The target is histidyl-tRNA synthetase from Bacteroidota.

Target sequence: MKYQRLSKEQFEILAEEFSKFLAVHGIDKPEWERLQSNDGDRVDELLDEFSDIIWKGVLSKVNYLENLSEHFIYLFSKEENGLELIAVEAQVAGLDLRTSEGFMWLKKNYLDDRVIYRRATKAYSEDPYIDLFELIQKGAVITKGELYLWFKDWLDKN

Starting nanobody, numbered sequentially rather than by an antibody scheme: QVQLVESGGGLVQAGGSLRLSCAVSGRISSIGSVGWFRQAPGKEREFVAGIILSDDTTYVADSAKGRFTISRDNAKNSVYLQMDSLKPEDTALYYCAATDDGDRFLASLPFVQDYWGQGTQVTVSS

This is the structural model for those sequences.
Amino acid sequence: MKYQRLSKEQFEILAEEFSKFLAVHGIDKPEWERLQSNDGDRVDELLDEFSDIIWKGVLSKVNYLENLSEHFIYLFSKEENGLELIAVEAQVAGLDLRTSEGFMWLKKNYLDDRVIYRRATKAYSEDPYIDLFELIQKGAVITKGELYLWFKDWLDKN
Amino acid sequence: QVQLVESGGGLVQAGGSLRLSCAVSGRISSIGSVGWFRQAPGKEREFVAGIILSDDTTYVADSAKGRFTISRDNAKNSVYLQMDSLKPEDTALYYCAATDDGDRFLASLPFVQDYWGQGTQVTVSS
């Protein structure tokens, strides 16, 4: 398995898609029920294969990731030659950027000398989808890129 | 594929010294940098010092400048943090970490590290 098996809740949401996947493999409902009783290894293979198809579909549509911590915002953009990173560090004691109060402080004070901006390109491994998947597993979330693009536009002009 | 094991932590009086060791094993050729991070109770992990393996360039966080020195021993596949003039605020769990990237800035970011050790406790009494 290349990524991670989907959760029970995710399989329930995707039940129609999973049924279509089984049909492509020649597995109707009675055969699926038989496999669940008699061939756990084959069931595991099918669950894992479907999960990887879903992950590949999700990862192929990712353009932006972000992660928030107490004092850092990590903003990633998927580019041809790597993941472009904008890191925003708020060197302010007691601030927590994960809270509404902390984020509002940053919106009002992004020009404060204690807010540090840095940029880099994180090189891809052999498989960029694995790189994205690993960031998501560490806690990055998929976004539409609004925050990344705002900071990028501002940093490019200044 | 890479394992990091820290050692050398302990209890020391303010003004004292400790030398931390990070033994690196596994696919060492894939690593671009090794660094030390620390975590005080109730705080996030913060960068302390790092070394870029391609050219042995070292870099140290502002809080540790002039007091801490990072080095490595290729024969032992080990990275060391020499900590001098220790202060009570240096008390923390110290982690060795590694990433594939040899970029100095990326290597200093906790979120982008690919491998972590279990940590070794450093306690500095007043």

All structures and changes in binding described here are computational predictions, not experimental observations.

## Mutant 1: L109N

Leu109, in the binder's CDR3 loop, rests against the target's Phe72 and Tyr74. Replacing it with asparagine gives a predicted loss, and the starting design remains the baseline. The mutant has no reliable modelled pose, but a polar amide is probably a poor partner for two aromatic rings.

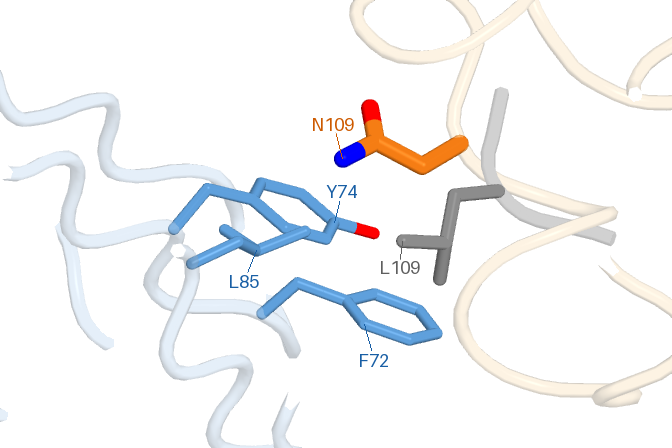
L109N, with the old side chain in gray, the new one in orange, and target residues Phe72, Tyr74 and Leu85 in blue. In every panel, a dashed line is a polar contact in that particular model; a bond that most other predictions lack is treated as absent in the text.

## Mutant 2: F105D/L109V

F105D puts a carboxylate in place of the CDR3 ring that covers the target's Ala87, Arg118 and Ala120, while L109V shortens the leucine beside Phe72 and Tyr74. The pair brings a predicted loss. No binding geometry emerges with confidence; both substitutions remove nonpolar surface, and either could be responsible.

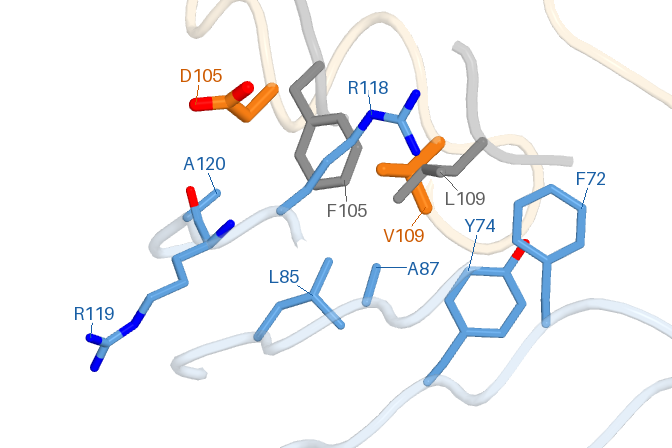
F105D/L109V beside target residues Phe72, Tyr74, Ala87, Arg118 and Ala120.

## Mutant 3: V112L

Val112 in CDR3 only grazes the target's Phe76, Lys122 and Lys138. Lengthening it to leucine yields a predicted gain, and this mutant becomes the baseline. Leu112 lies against Phe76 and Lys122, suggesting that its extra reach fills space that valine leaves open. Lysine can be a good partner for leucine because its charge sits at the end of a hydrocarbon stem.

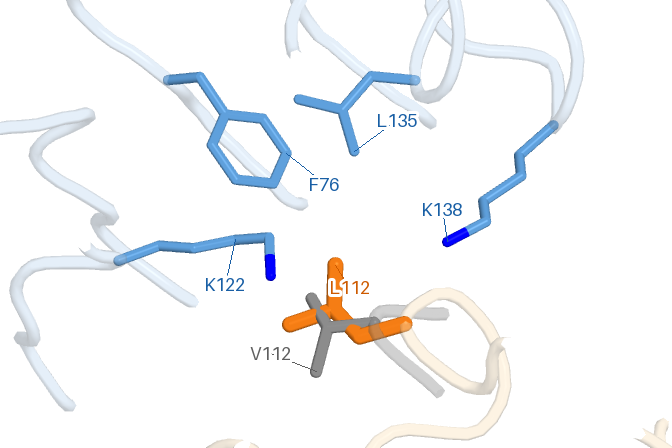
V112L among target residues Phe76, Lys122, Leu135 and Lys138.

## Mutant 4: Q113M

Methionine replaces the binder's Gln113, which in the baseline just brushes the target's Lys138. Predicted binding is essentially unchanged, and glutamine stays. Met113 forms a backbone hydrogen bond to Lys138, an interaction that needs no particular side chain, which may be why the exchange matters little.

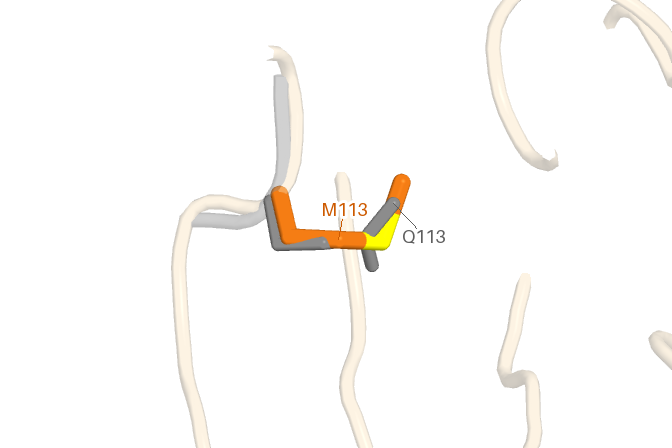
Q113M, with no target residue near enough to be drawn.

## Mutant 5: D103S/L106D

Two CDR3 residues change: Asp103, which has no lasting target contact, and Leu106, which sits on the target's Ala120 and Lys122. The result is a large predicted loss. Asp106 hardly reaches Ala120, and Ser103 finds no partner. The target's Lys122 also loses its salt bridge to binder Asp101 and its contact with Leu112, while binder Phe105 leaves Ala87. A charge in place of the leucine plausibly unsettles the whole patch, although D103S may contribute.

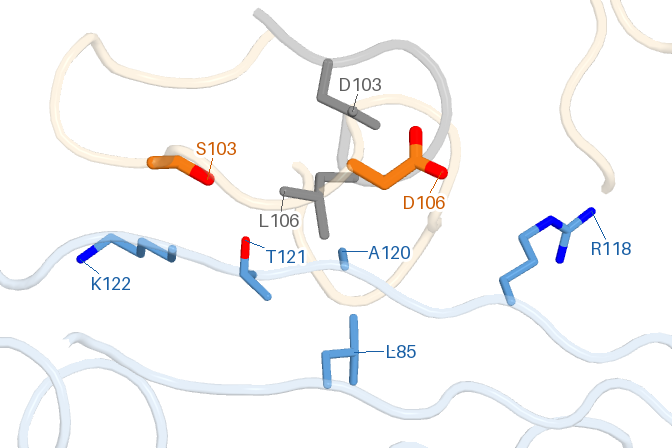
D103S/L106D near target residues Arg118, Ala120 and Lys122.

## Mutant 6: D100R/L106D

The same replacement of Leu106 is paired with a charge reversal at CDR3 residue Asp100, which lightly touches the target's Lys122. There is no clear predicted gain or loss, so the baseline stands.

The binder shifts, and Asp106 forms a salt bridge with the target's Arg118. Arg100, though close to the positive Lys122, pairs with target Asp131 and hydrogen-bonds to the backbone of Ala123. Binder Asp103 takes over from Asp101 as the partner of Lys122, and Phe105 loses contact with target Ala87 and Arg118. New polar interactions appear to offset the lost packing.

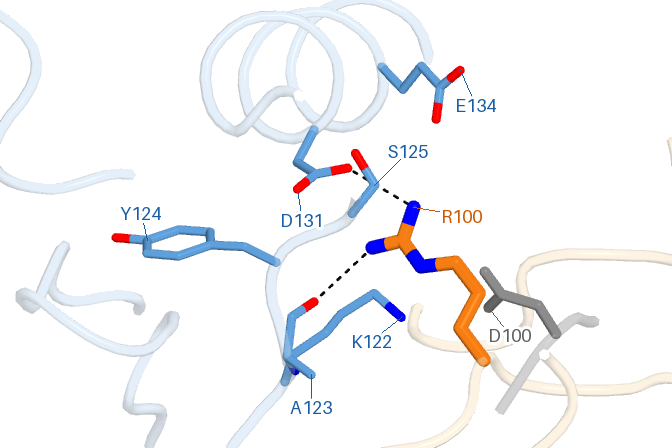
D100R with target residues Lys122, Ala123, Asp131 and Glu134.

## Mutant 7: F105W/A107V

F105W enlarges the ring lying on the target's Ala87, Arg118 and Ala120, and A107V alters a CDR3 residue with no stable contact. A predicted loss follows. Trp105 keeps only Arg118, and Val107 remains unengaged. Binder Leu109 picks up Ala87 and Phe111 adds a backbone hydrogen bond to Lys138, but Asp101 and Leu112 both part from the target's Lys122. The indole may be too bulky to settle over the two alanines, though its effect is not separated from that of A107V.

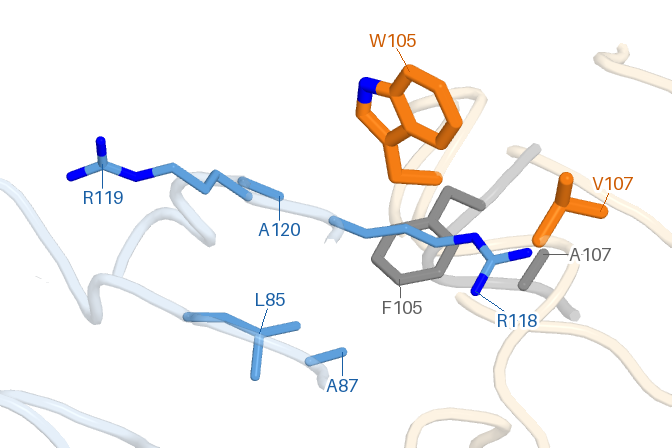
F105W/A107V beside target residues Ala87, Arg118 and Ala120.

## Mutant 8: L109F/L112Y

Aromatic rings replace two binder leucines: Leu109, which in this baseline contacts the target's Tyr74, and Leu112, which meets Phe76 and Lys122. The predicted loss is large. The binder cannot be placed reliably, so crowding against the target's own rings is only a possible explanation.

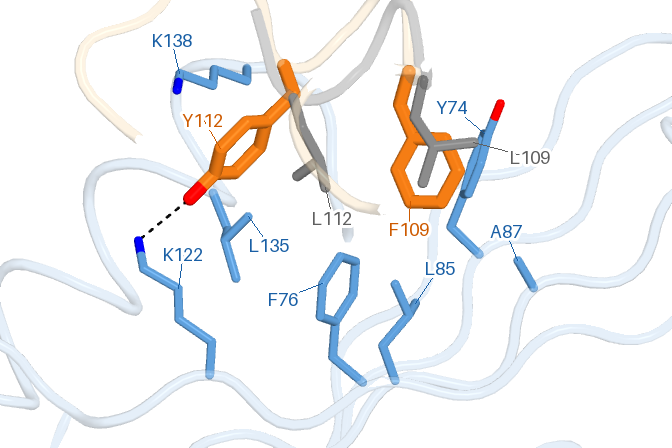
L109F/L112Y among target residues Tyr74, Phe76, Lys122 and Leu135.

## Mutant 9: L106M/D114Y

L106M puts a more flexible chain at the position touching the target's Ala120 and Lys122, and D114Y removes the CDR3 carboxylate that pairs with Lys138. Together they produce a predicted loss. The nanobody adopts a different pose, with Met106 on the target's Val58 and Lys61, and Tyr114 on Ile142, Thr143 and Lys144. Losing the salt bridge may weaken the original arrangement, but contacts at another site say little about either substitution.

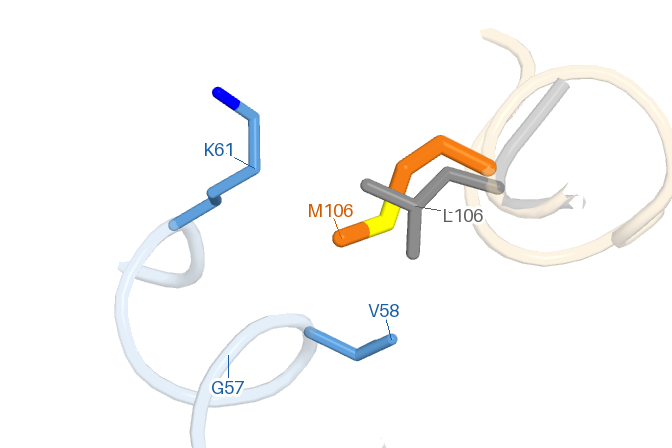
L106M near target residues Gly57, Val58 and Lys61, with the old binder laid onto the new pose.

## Mutant 10: L106D/F111M

The binder's Phe111 nestles among the target's Asn67, Tyr74, Phe76, Leu135, Lys138 and Ala140. Here it becomes methionine, while aspartate again replaces the leucine on Ala120 and Lys122. This mutant shows a large predicted loss. Its pose is uncertain, perhaps because two nonpolar anchors are disturbed at once.

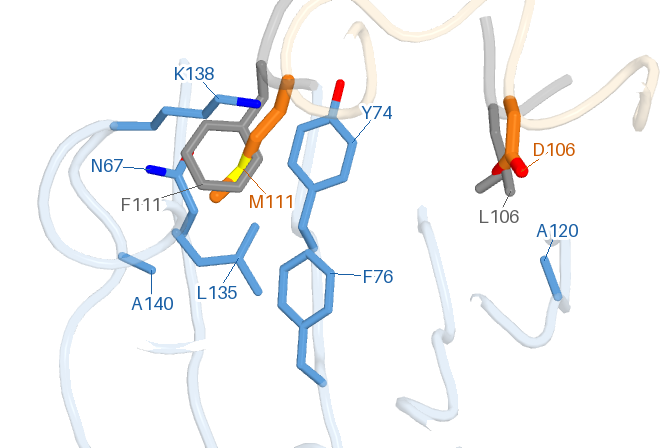
L106D/F111M with target residues Tyr74, Phe76, Ala120, Leu135 and Lys138.

## Mutant 11: L106R/L109A

Arginine replaces Leu106 over the target's Ala120 and Lys122, and alanine replaces Leu109 next to Tyr74. The combination leads to a large predicted loss. No dependable complex is modelled. Arginine could be repelled by the target's Arg118 and Lys122, and alanine is probably too short to reach the tyrosine.

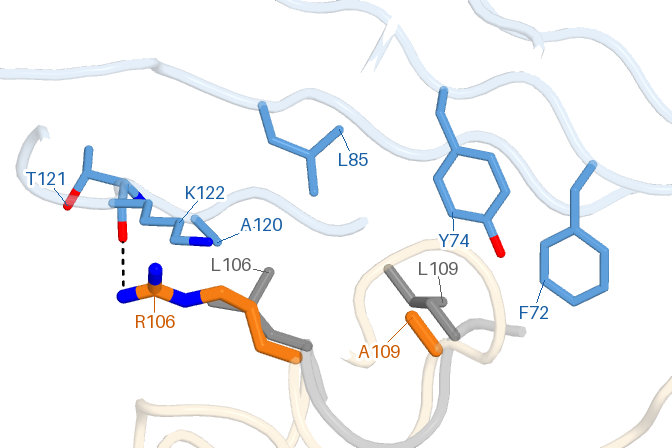
L106R/L109A beside target residues Phe72, Tyr74, Ala120 and Lys122.

## Mutant 12: F111M/L112V

F111M takes the binder's ring out of the pocket lined by the target's Tyr74, Phe76 and Leu135, while L112V restores the shorter residue beside Phe76 and Lys122. A large predicted loss results, with no well-defined pose. Undoing V112L presumably explains part of it, and flexible methionine may also be a poor stand-in for a flat ring.

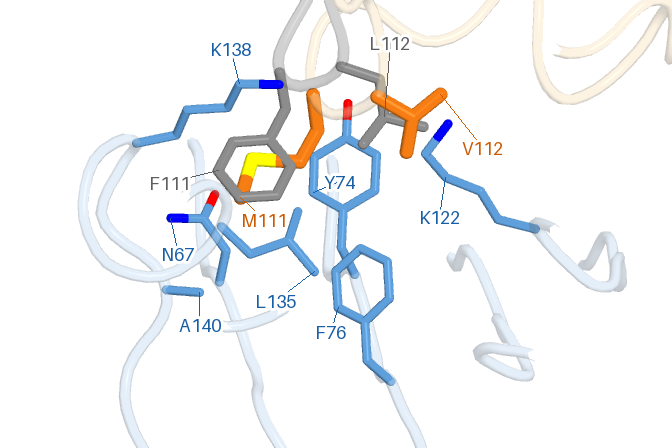
F111M/L112V among target residues Tyr74, Phe76, Lys122, Leu135 and Lys138.

## Mutant 13: D100R/R104I

Asp100, in marginal contact with the target's Lys122, becomes arginine, and Arg104, a CDR3 residue without a steady partner, becomes isoleucine. The predicted gain is large, and both substitutions join V112L in the baseline.

Arg100 forms salt bridges with Asp131 and Glu134, about one turn apart on a target helix. Its long side chain and broad guanidinium group suit such a pair, and the attraction seems to outweigh the nearby positive charge of Lys122. Ile104 makes no lasting contact, so Arg100 is the likelier source of the gain, though an indirect effect of R104I remains possible.

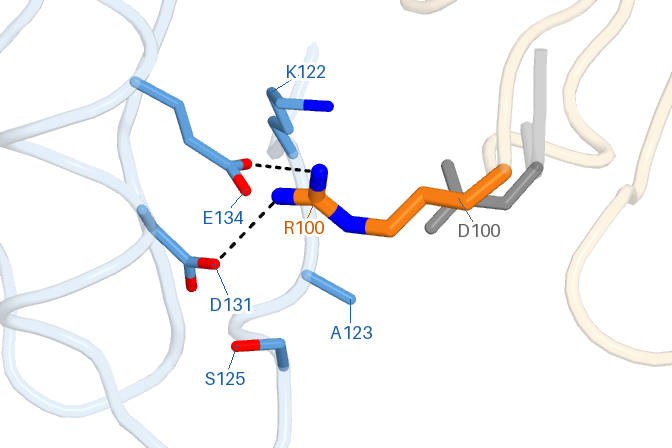
D100R beside target residues Lys122, Asp131 and Glu134.

## Mutant 14: P110W/F111Q

Tryptophan replaces the binder's Pro110, which skims the target's Tyr74, and glutamine replaces Phe111 in its largely nonpolar pocket. The outcome is a large predicted loss. Trp110 leans on the target's Lys138. Gln111 touches Tyr74 and Lys138, with a backbone hydrogen bond to the latter, but gives up Asn67, Phe76, Leu135 and Ala140. Framework Glu44 also separates from target Glu70. An underfilled pocket is a likely cause, and removing proline may alter the loop's shape as well.

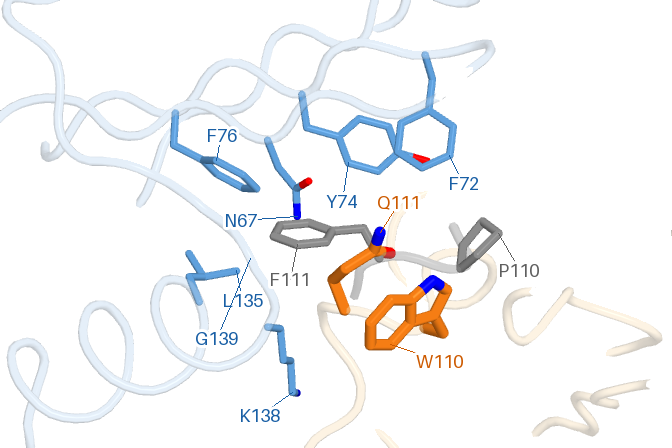
P110W/F111Q with target residues Asn67, Tyr74, Phe76, Leu135 and Lys138.

## Mutant 15: D55S/R100D

D55S changes a CDR2 residue with no persistent target contact, and R100D reverts the arginine that bridges the target's Asp131 and Glu134. This causes a large predicted loss. Asp100 pairs with the target's Lys122 instead, and Ser55 stays unengaged. Because Ile104 is still present, the result strengthens the case for the arginine's salt bridges, although D55S is not tested alone.

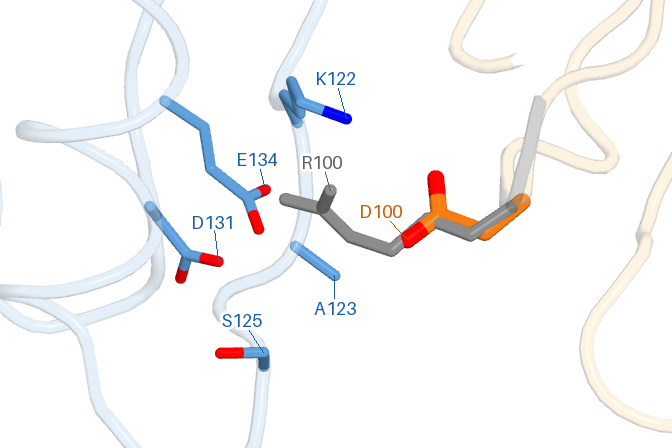
R100D near target residues Lys122, Asp131 and Glu134.

## Mutant 16: F105Y/L106R

F105Y adds a hydroxyl to the ring on the target's Ala87, Arg118 and Ala120, and L106R puts a positive charge where leucine meets Ala120 and Lys122. The pair incurs a large predicted loss, leaving the baseline as it is. With no trustworthy pose, contacts cannot explain the result, but both mutants carrying Arg106 fare badly, consistent with repulsion from this basic strand.

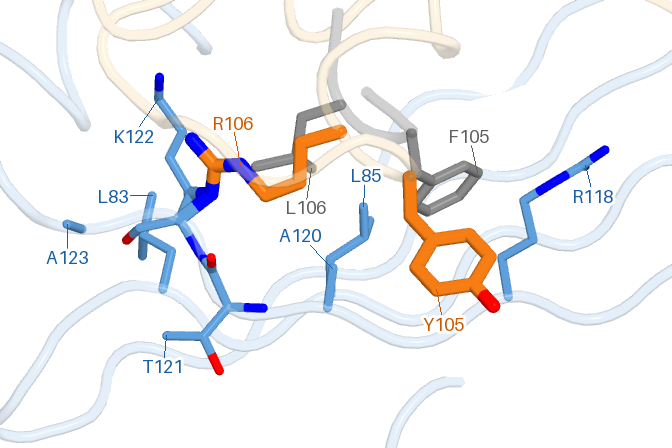
F105Y/L106R beside target residues Leu85, Arg118, Ala120 and Lys122.

## What the target favors

The best design is D100R/R104I/V112L, with a confidently modelled interface and a large predicted gain over the starting nanobody.

Final sequence: QVQLVESGGGLVQAGGSLRLSCAVSGRISSIGSVGWFRQAPGKEREFVAGIILSDDTTYVADSAKGRFTISRDNAKNSVYLQMDSLKPEDTALYYCAATRDGDIFLASLPFLQDYWGQGTQVTVSS

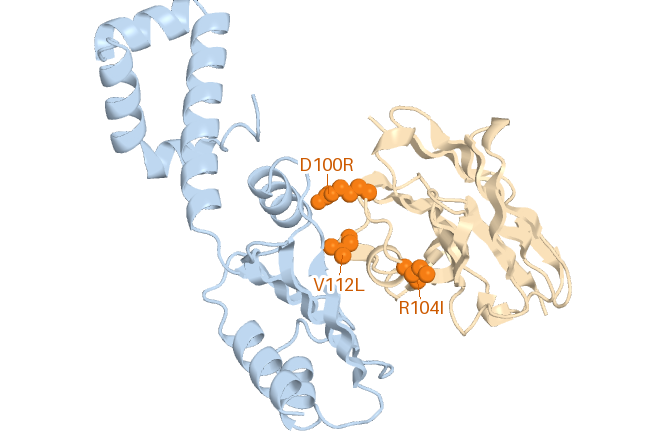
The whole final complex, with the target in pale blue, the binder in pale orange, and the side chains changed by D100R/R104I/V112L as orange spheres.

The predictions favor a CDR3 that lays closely fitting nonpolar side chains across the target's strands: Phe105 over Ala87, Arg118 and Ala120, Leu106 on Ala120 and Lys122, Leu109 against Phe72 and Tyr74, and Leu112 on Phe76 and Lys122. Phe111 supplies the ring for the pocket between the strands and the helix bearing Leu135 and Lys138.

Around this core they favor complementary charges, especially arginine at binder position 100 facing the target's Asp131 and Glu134, along with Asp101 facing Lys122 and Asp114 facing Lys138. Framework Glu44 adds contact with target Ser69 and Glu70 but is untested. Position 113 bonds through its backbone and accepts glutamine or methionine.

The predictions disfavor polar or smaller residues in the core, and also extra aromatic bulk at binder positions 105, 109 and 112. Charge at 106 is best avoided, since it breaks even only as aspartate alongside D100R in a shifted pose. Most of these preferences come from paired substitutions; the most direct evidence supports leucine over asparagine at 109 and leucine over valine at 112.